Target, a putative pre-16S rRNA nuclease from unclassified candidate division Zixibacteria: MGRIMGLDLGDVRVGIAISDESRFLASGYGFVEYRGYNDLIKKIINIARKEEVDKIVVGLPLNMDGSKGPQAAKAEKIALLLKQKSGLAANLIDERLSTVEASRQLHAGGKKAQKGLVDMVSATVILQAFLDGQKD

Starting minibinder: SSNLSSREAKEEYLKDMIEEIRLFNDDELEKMKKVYEKDVERNERSLEELEEIEVPEKLKEALEKHFEDNIEIYKELLKAIEKEQQ

Folding the sequences together gives this model.
Amino acid sequence: MGRIMGLDLGDVRVGIAISDESRFLASGYGFVEYRGYNDLIKKIINIARKEEVDKIVVGLPLNMDGSKGPQAAKAEKIALLLKQKSGLAANLIDERLSTVEASRQLHAGGKKAQKGLVDMVSATVILQAFLDGQKD
Amino acid sequence: SSNLSSREAKEEYLKDMIEEIRLFNDDELEKMKKVYEKDVERNERSLEELEEIEVPEKLKEALEKHFEDNIEIYKELLKAIEKEQQ
């Protein structure tokens, strides 16, 4: 059973987390910078193959009332492209139910000392919440 | 309340994985040793980098605990692998 990769999408960076092979523990992988959707998709697929990932989950940043903003539309587009280009399962995770407060707190941090690290830690929270939700 | 995996759940995971390690062949032991070593390193790096970002105290404590628990678990799995390799 392959690993699950979690993504927290920013405008020019994506935070990346990976699970263990038992899909129980989420660890931070890192972040990558990208220019445009094609560059992002290639970088993510390359990492997914290297790390033996067979499922990708992407945070879906809905507004608190359930409406979609521009970042939600971007997440939907990227998940679709990842599925089409890689053949891997690429699912959206509604951040409102499990991660919104933590993700919002991480991204609201004061200085911009290392935005990529915030993205990576947020991806870890997103992925761990997904893994916890799959247990009975 | 945190959505991060509880310490009790992580301890049960550890027990289950140690039992699985006792069934590994030599190639699996060596492969998983390298995997767990890298996962220790990833969690150690995440813990260090967490100190460099501004995060509300309660969230920071929960994330520190998450990474610290993972490190403890992977180090115990490494000990179990090394014992089986003897």
């Amino acid at each position: 059973m392959g690993r699950i990769m979690g993504l927290d999408l920013g405008d020019v960076r994506v935070g990346i987390a990976i699970s263990d092979e038992s899909r129980f523990l989420a660890s931070g992988y890192g972040f990558v910078e990208y220019r445009g959707y094609n560059d992002l998709i290639k970088k993510i697929i390359n990492i997914a193959r290297k790390e033996e990932v067979d499922k990708i989950v992407v945070g879906l940043p809905l507004n608190m009332d359930g409406s979609k903003g521009p970042q939600a539309a971007k997440a939907e587009k990227i998940a679709l492209l990842l599925k089409q280009k890689s053949g891997l399962a690429a699912n959206l995770i509604d951040e409102r139910l499990s991660t919104v407060e933590a993700s919002r707190q991480l991204h609201a941090g004061g200085k911009k000392a290392q935005k990529g690290l915030v993205d990576m830690v947020s991806a870890t929270v997103i992925l761990q919440a997904f893994l916890d939700g799959q247990k009975d | 309340s945190s959505n991060l995996s509880s310490r009790e759940a992580k301890e049960e995971y550890l027990k289950d994985m140690i039992e699985e390690i006792r069934l590994f062949n030599d190639d699996e032991l060596e492969k998983m040793k390298k995997v767990y070593e890298k996962d220790v390193e990833r969690n150690e790096r995440s813990l260090e980098e967490l100190e460099e970002i501004e995060v509300p105290e309660k969230l920071k404590e929960a994330l520190e605990k998450h990474f610290e628990d993972n490190i403890e678990i992977y180090k115990e799995l490494l000990k179990a692998i090394e014992k089986e390799q003897q």

All structures and binding effects described here are computed, not measured.

## Design 1

With A9W and L59A, predicted affinity decreases sharply. In the parent sequence, binder Ala9 rests against target Phe24, and binder Leu59 against target Ala102, Gln105 and Leu106. The variant has no reliable bound model. Tryptophan may crowd the first site, or alanine may underfill the second, but their effects cannot be separated.

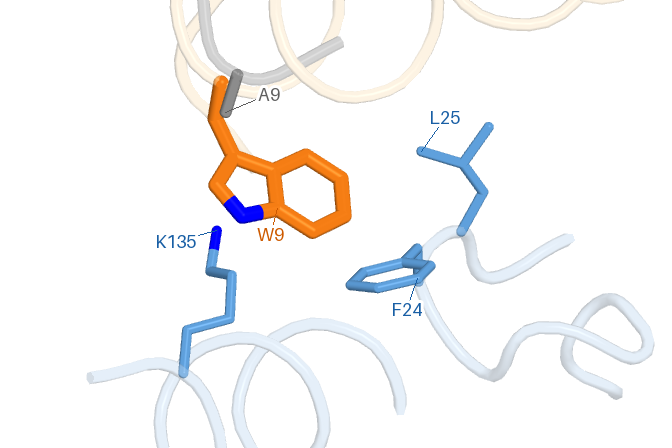
A9W near target Phe24, Leu25 and Lys135, with the old side chain gray, the new one orange and target residues blue. Throughout, dashed lines are the polar contacts of just the one model drawn; only those that persist from model to model count as bonds in the text.

## Design 2

I53P and N70Q bring a large decrease in predicted affinity. Originally, the binder's loop residue Ile53 contacts target Val118, while Asn70 in its third helix hydrogen-bonds to the backbone of target Ala26. No dependable complex emerges; proline may distort the loop, and the longer glutamine may misplace the bonding amide.

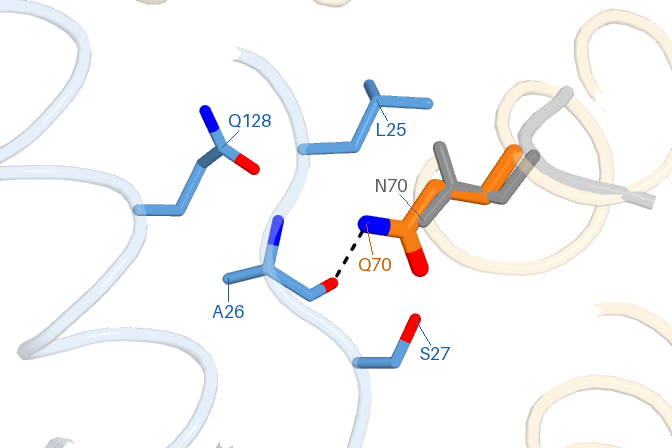
N70Q beside target Leu25, Ala26, Ser27 and Gln128.

## Design 3

After P56H and L59H, predicted affinity decreases greatly. Binder Pro56 and Leu59 originally cover the target helix bearing Ala102, Gln105 and Leu106. Polar rings may fit this largely nonpolar patch poorly, although the variant's placement is too uncertain to tell.

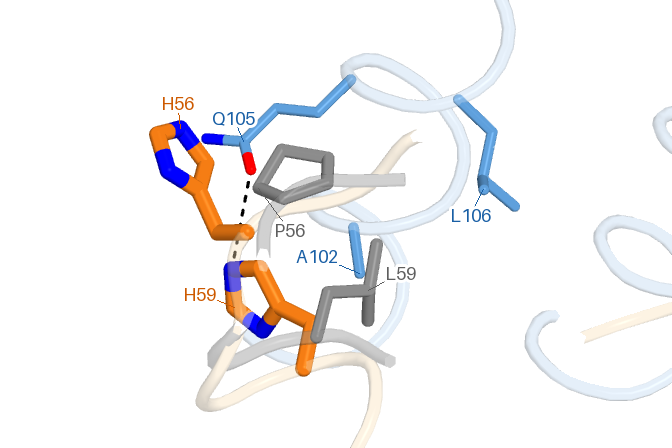
L59H and P56H with target Ala102, Gln105 and Leu106.

## Design 4

R42W and Y74F increase predicted affinity greatly, and both enter the parent sequence. In the binder's second helix, Arg42 forms a salt bridge with target Glu51 but lies near the like charge of target Arg3. Trp42 instead lies against target Arg3, Ile18, Tyr29 and Glu51, plausibly replacing repulsion with broad packing.

Binder Phe74 keeps the contact with target Leu25 and adds Asp20. Elsewhere, binder Ser46 gains a hydrogen bond to the backbone of target Gly28, while bonds to target Asp132 and Glu52 disappear. Either edit could contribute to the gain.

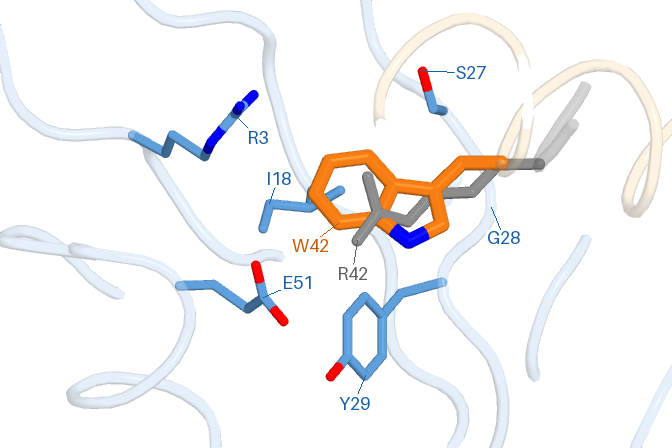
R42W among target Arg3, Ile18, Ser27, Gly28, Tyr29 and Glu51.

## Design 5

Combining S2I, K31H and E49D increases predicted affinity, so all three are carried forward. Binder positions 2 and 31 previously have no lasting partner; now Ile2 meets target Ala102 and His31 grazes target Glu21. Binder Asp49 retains the glutamate's contact with target Leu117 and adds Met120. These small additions may act together.

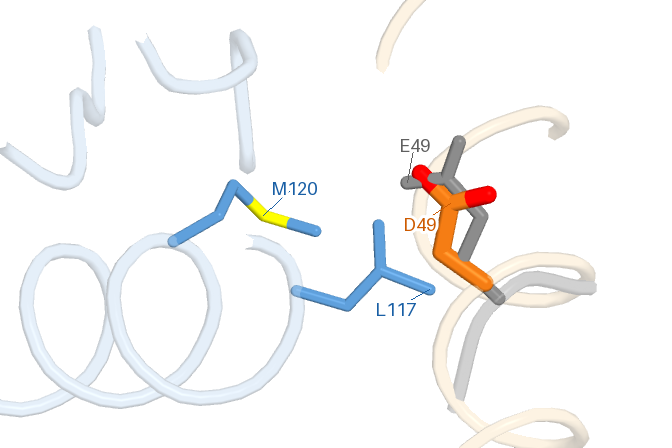
E49D next to target Leu117 and Met120.

## Design 6

The edits are L4F, M32E and F74P, and predicted affinity decreases steeply. The binder docks differently, and the edited positions lose their respective target partners: Gln128, Glu21, and Asp20 with Leu25. Proline probably disturbs the binder's third helix, and its new Glu32 may repel target Glu21.

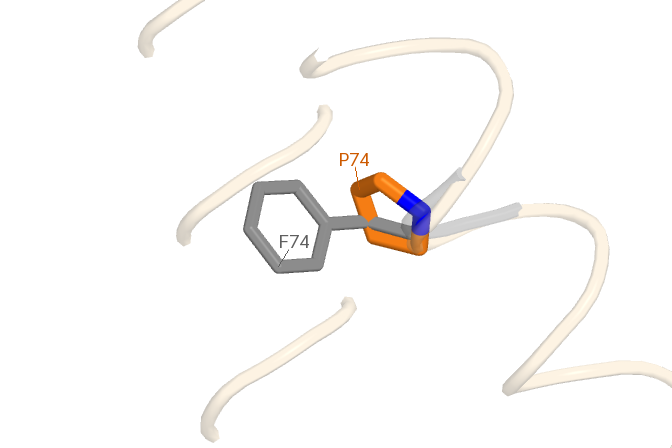
F74P with the old binder overlaid on the new pose and no target residue close enough to draw.

## Design 7

S46L with L50Y, both in the second helix, strongly decreases predicted affinity. Binder Leu46 contacts target Gly28 and Met120 but cannot make serine's hydrogen bond to the Gly28 backbone. Binder Tyr50 only brushes target Leu117. Despite new bonds to target Gln114, the extra bulk may unsettle the fit, as binder Phe67 leaves target Thr124.

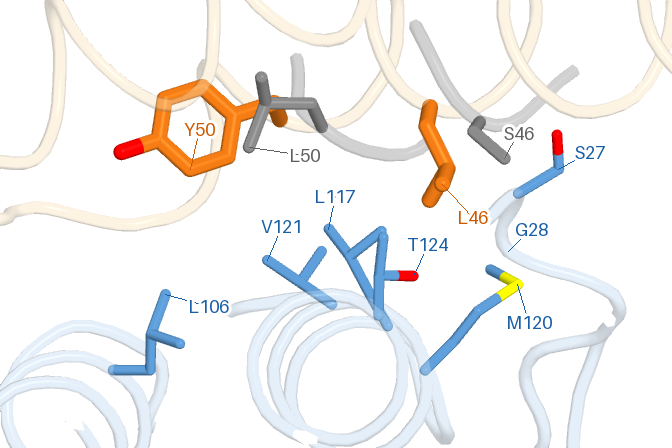
S46L and L50Y with target Ser27, Gly28, Leu106, Leu117, Met120, Val121 and Thr124.

## Design 8

When K10F, Y13L and F74K are combined, predicted affinity decreases markedly. In the parent sequence, these positions enclose the target loop from Asp20 to Leu25. The variant sits differently, and none of the replacements holds a stable contact. Remodelling so much of the packing around one loop likely removes an anchor.

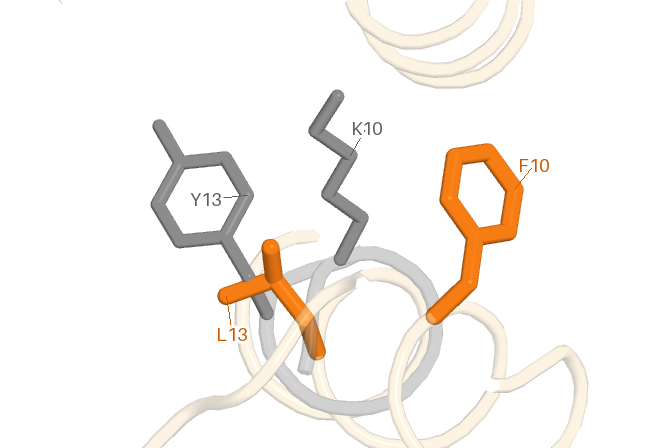
Y13L and K10F with the old binder superimposed on the new pose and no target residue within drawing range.

## Design 9

A9I and Y13L leave predicted affinity about the same, and the parent sequence stands. In the binder's first helix, Ile9 loses alanine's faint contact with target Phe24. Binder Leu13 still meets Phe24 but gives up target Ser22, Leu25 and the hydrogen bond to Asp20. Tyrosine thus seems dispensable, suggesting that Y13L alone does not explain design 8.

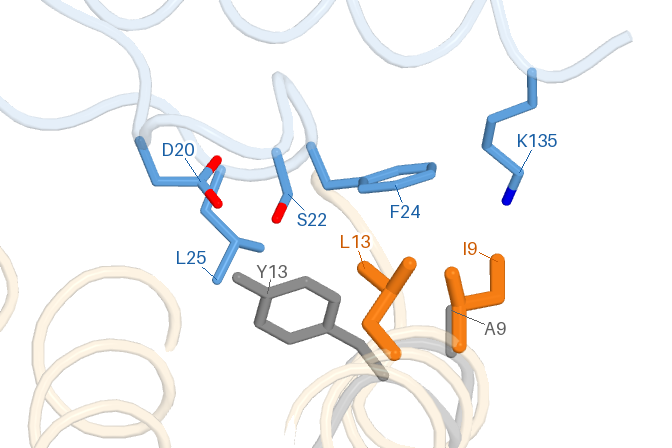
Y13L and A9I near target Asp20, Ser22, Phe24, Leu25 and Lys135.

## Design 10

Pairing N3S with W42R decreases predicted affinity. Binder position 3 merely trades glancing contacts, from target Gln128 and Asp132 to Ser98. Binder Arg42 recovers its salt bridge with target Glu51, but loses target Tyr29 and again approaches the positive Arg3, making this reversion the likelier cause.

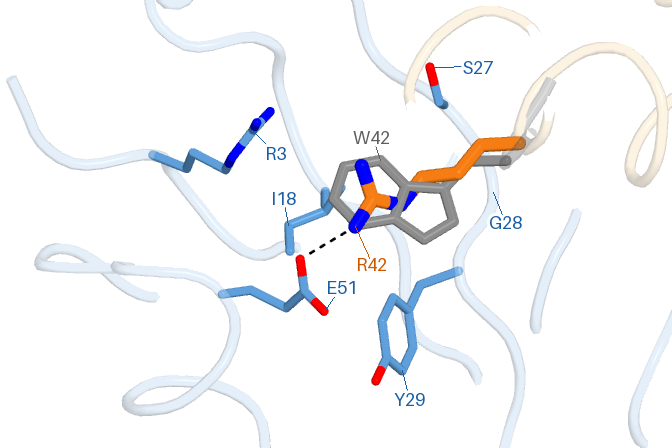
W42R amid target Arg3, Ile18, Ser27, Gly28, Tyr29 and Glu51.

## Design 11

D39S and I53R produce a steep decrease in predicted affinity. In the parent sequence, binder Asp39 forms a salt bridge with target Arg3, and binder Ile53 nestles among target Gln114, Leu117, Val118 and Val121. The variant cannot be placed reliably. Losing the charge pair and putting arginine in a mostly hydrophobic site are both plausible costs.

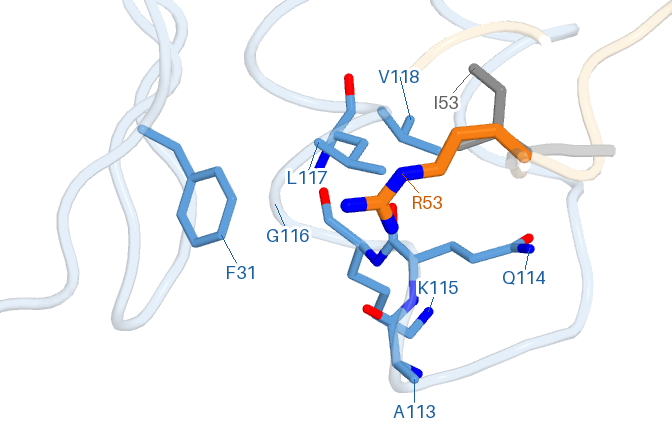
I53R overlaid on the earlier design's pose, with target Phe31, Ala113, Gln114, Lys115, Gly116, Leu117 and Val118.

## Design 12

With L4F and E52K, predicted affinity is essentially unchanged, and neither edit is kept. Binder position 4 still contacts target Gln128, and position 52 still contacts target Leu117, a nonpolar partner that is probably indifferent to the reversed charge. This tolerance of Phe4 points toward M32E or F74P in design 6.

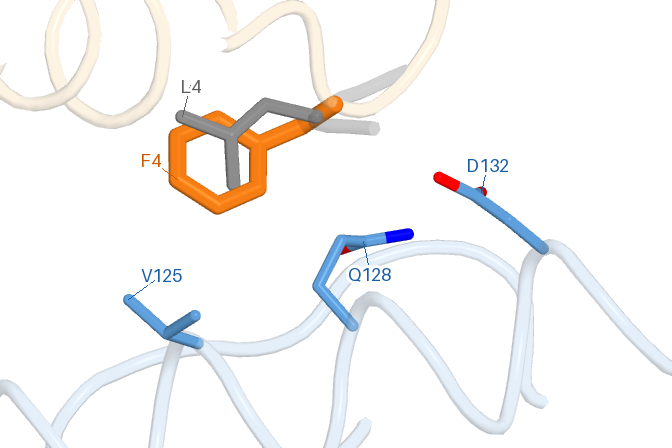
L4F beside target Val125, Gln128 and Asp132.

## Design 13

S5R, W42H and L59A hold predicted affinity roughly level, so the parent sequence stays. Binder Arg5 exchanges serine's hydrogen bonds for a salt bridge with target Asp132 and packing against Phe24 and Leu25. Binder His42 keeps a ring against target Ile18 and Tyr29 and hydrogen-bonds to Glu51. Binder Ala59 loses target Ala102 and scarcely reaches Leu106. Gains may offset losses, but L59A is tolerable in this setting, casting suspicion on A9W in design 1.

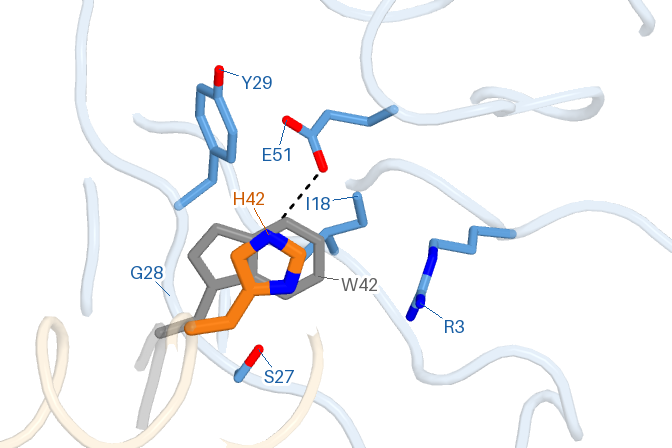
W42H with target Arg3, Ile18, Ser27, Gly28, Tyr29 and Glu51.

## Design 14

S5R and V55I make no clear difference to predicted affinity and are not retained. Binder Arg5 again pairs with target Asp132 and now hydrogen-bonds to the target backbone at Phe24 and Leu131, perhaps only compensating for serine's bonds to Gln128 and Asp132. In the binder's loop, Ile55 rests on target Leu106 as valine does.

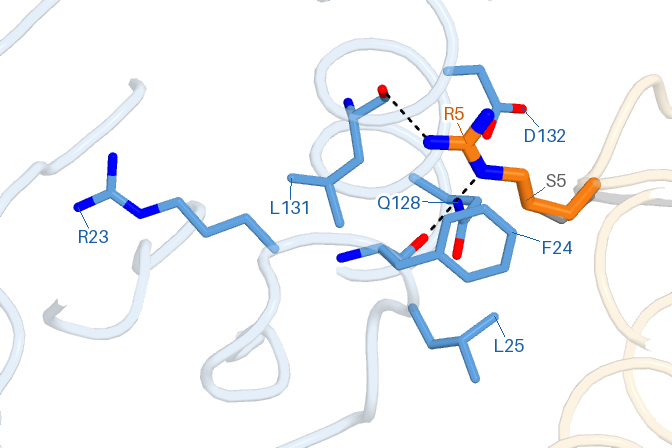
S5R near target Arg23, Phe24, Leu25, Gln128, Leu131 and Asp132.

## Design 15

Following Y13F and V35S, predicted affinity increases, and this becomes the parent sequence. Binder Phe13 loses the hydrogen bond to target Asp20 but preserves ring packing against Ser22, Phe24 and Leu25. In the binder's second helix, Val35 only skims target Arg3 and Glu21, whereas Ser35 hydrogen-bonds to both. A hydroxyl plausibly suits these charged neighbours better, though neither edit is tested alone.

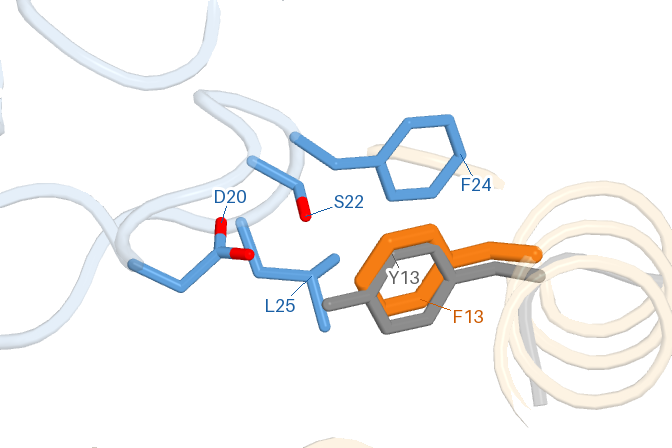
Y13F against target Asp20, Ser22, Phe24 and Leu25.

## Design 16

W42F and H66D together decrease predicted affinity. Binder Phe42 retains target Ile18 and Tyr29 but no longer reaches Arg3 or Glu51. Binder Asp66 loses histidine's contact with target Gln128 and its hydrogen bond to the backbone of target Ala26, to which binder Asn70 also stops bonding. The smaller ring, the lost bonds or both may be responsible.

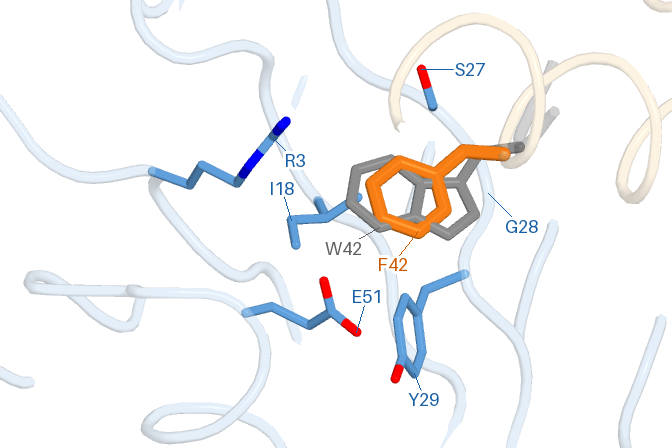
W42F among target Arg3, Ile18, Ser27, Gly28, Tyr29 and Glu51.

## Design 17

With E52K and L63F, predicted affinity stays much the same, and neither is adopted. Binder Phe63 extends leucine's contact with target Val121 to Leu106 and Val125. Binder Lys52 stays on target Leu117, but this position's backbone hydrogen bond to target Gln114 disappears. The contacts do not settle why wider packing brings no net gain.

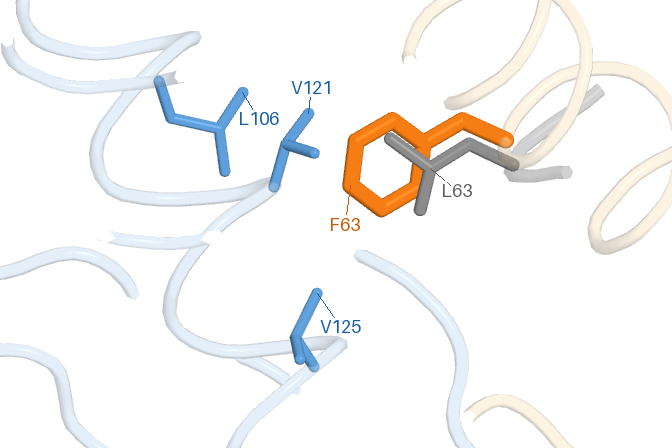
L63F facing target Leu106, Val121 and Val125.

## What the predictions favor

Design 15 is the best overall, with a large increase in predicted affinity over the start. It carries S2I, Y13F, K31H, V35S, R42W, E49D and Y74F.

Final sequence: SINLSSREAKEEFLKDMIEEIRLFNDDELEHMKKSYEKDVEWNERSLEDLEEIEVPEKLKEALEKHFEDNIEIFKELLKAIEKEQQ

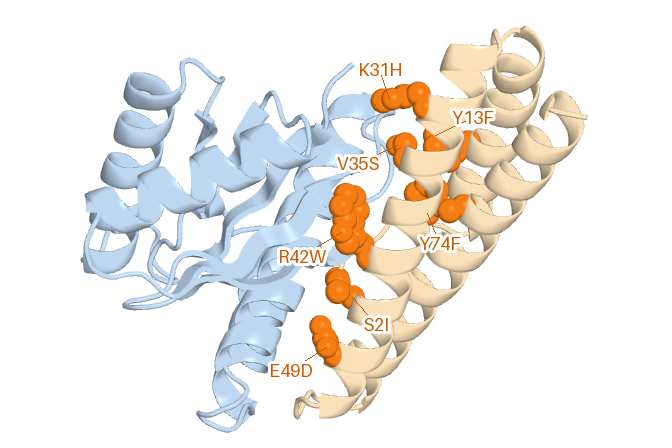
The whole final complex, with the target pale blue, the binder pale orange and side chains that differ from the start as orange spheres.

Because edits come in groups, individual preferences are inferences. The predictions favor a ring at binder position 42 against target Ile18 and Tyr29, with tryptophan best supported and histidine apparently tolerated. Around target Arg3 and Glu21, they favor polar partners such as binder Ser35 and Asp39. Binder Asn43, Ser46, His66 and Asn70 supply hydrogen bonds to the target strand from Ala26 to Gly28.

On either side, the predictions favor nonpolar packing: binder Phe13 and Phe74 around the target's Leu25 loop, and binder Ile53, Val55, Leu59 and Leu63 against the target helices bearing Leu106, Val118 and Val121. Positions 13, 55, 59 and 63 appear to allow some variation in size.

The predictions argue for avoiding binder arginine at 42, proline or positive charge at 53 and 74, and replacements that break hydrogen bonds to the target strand.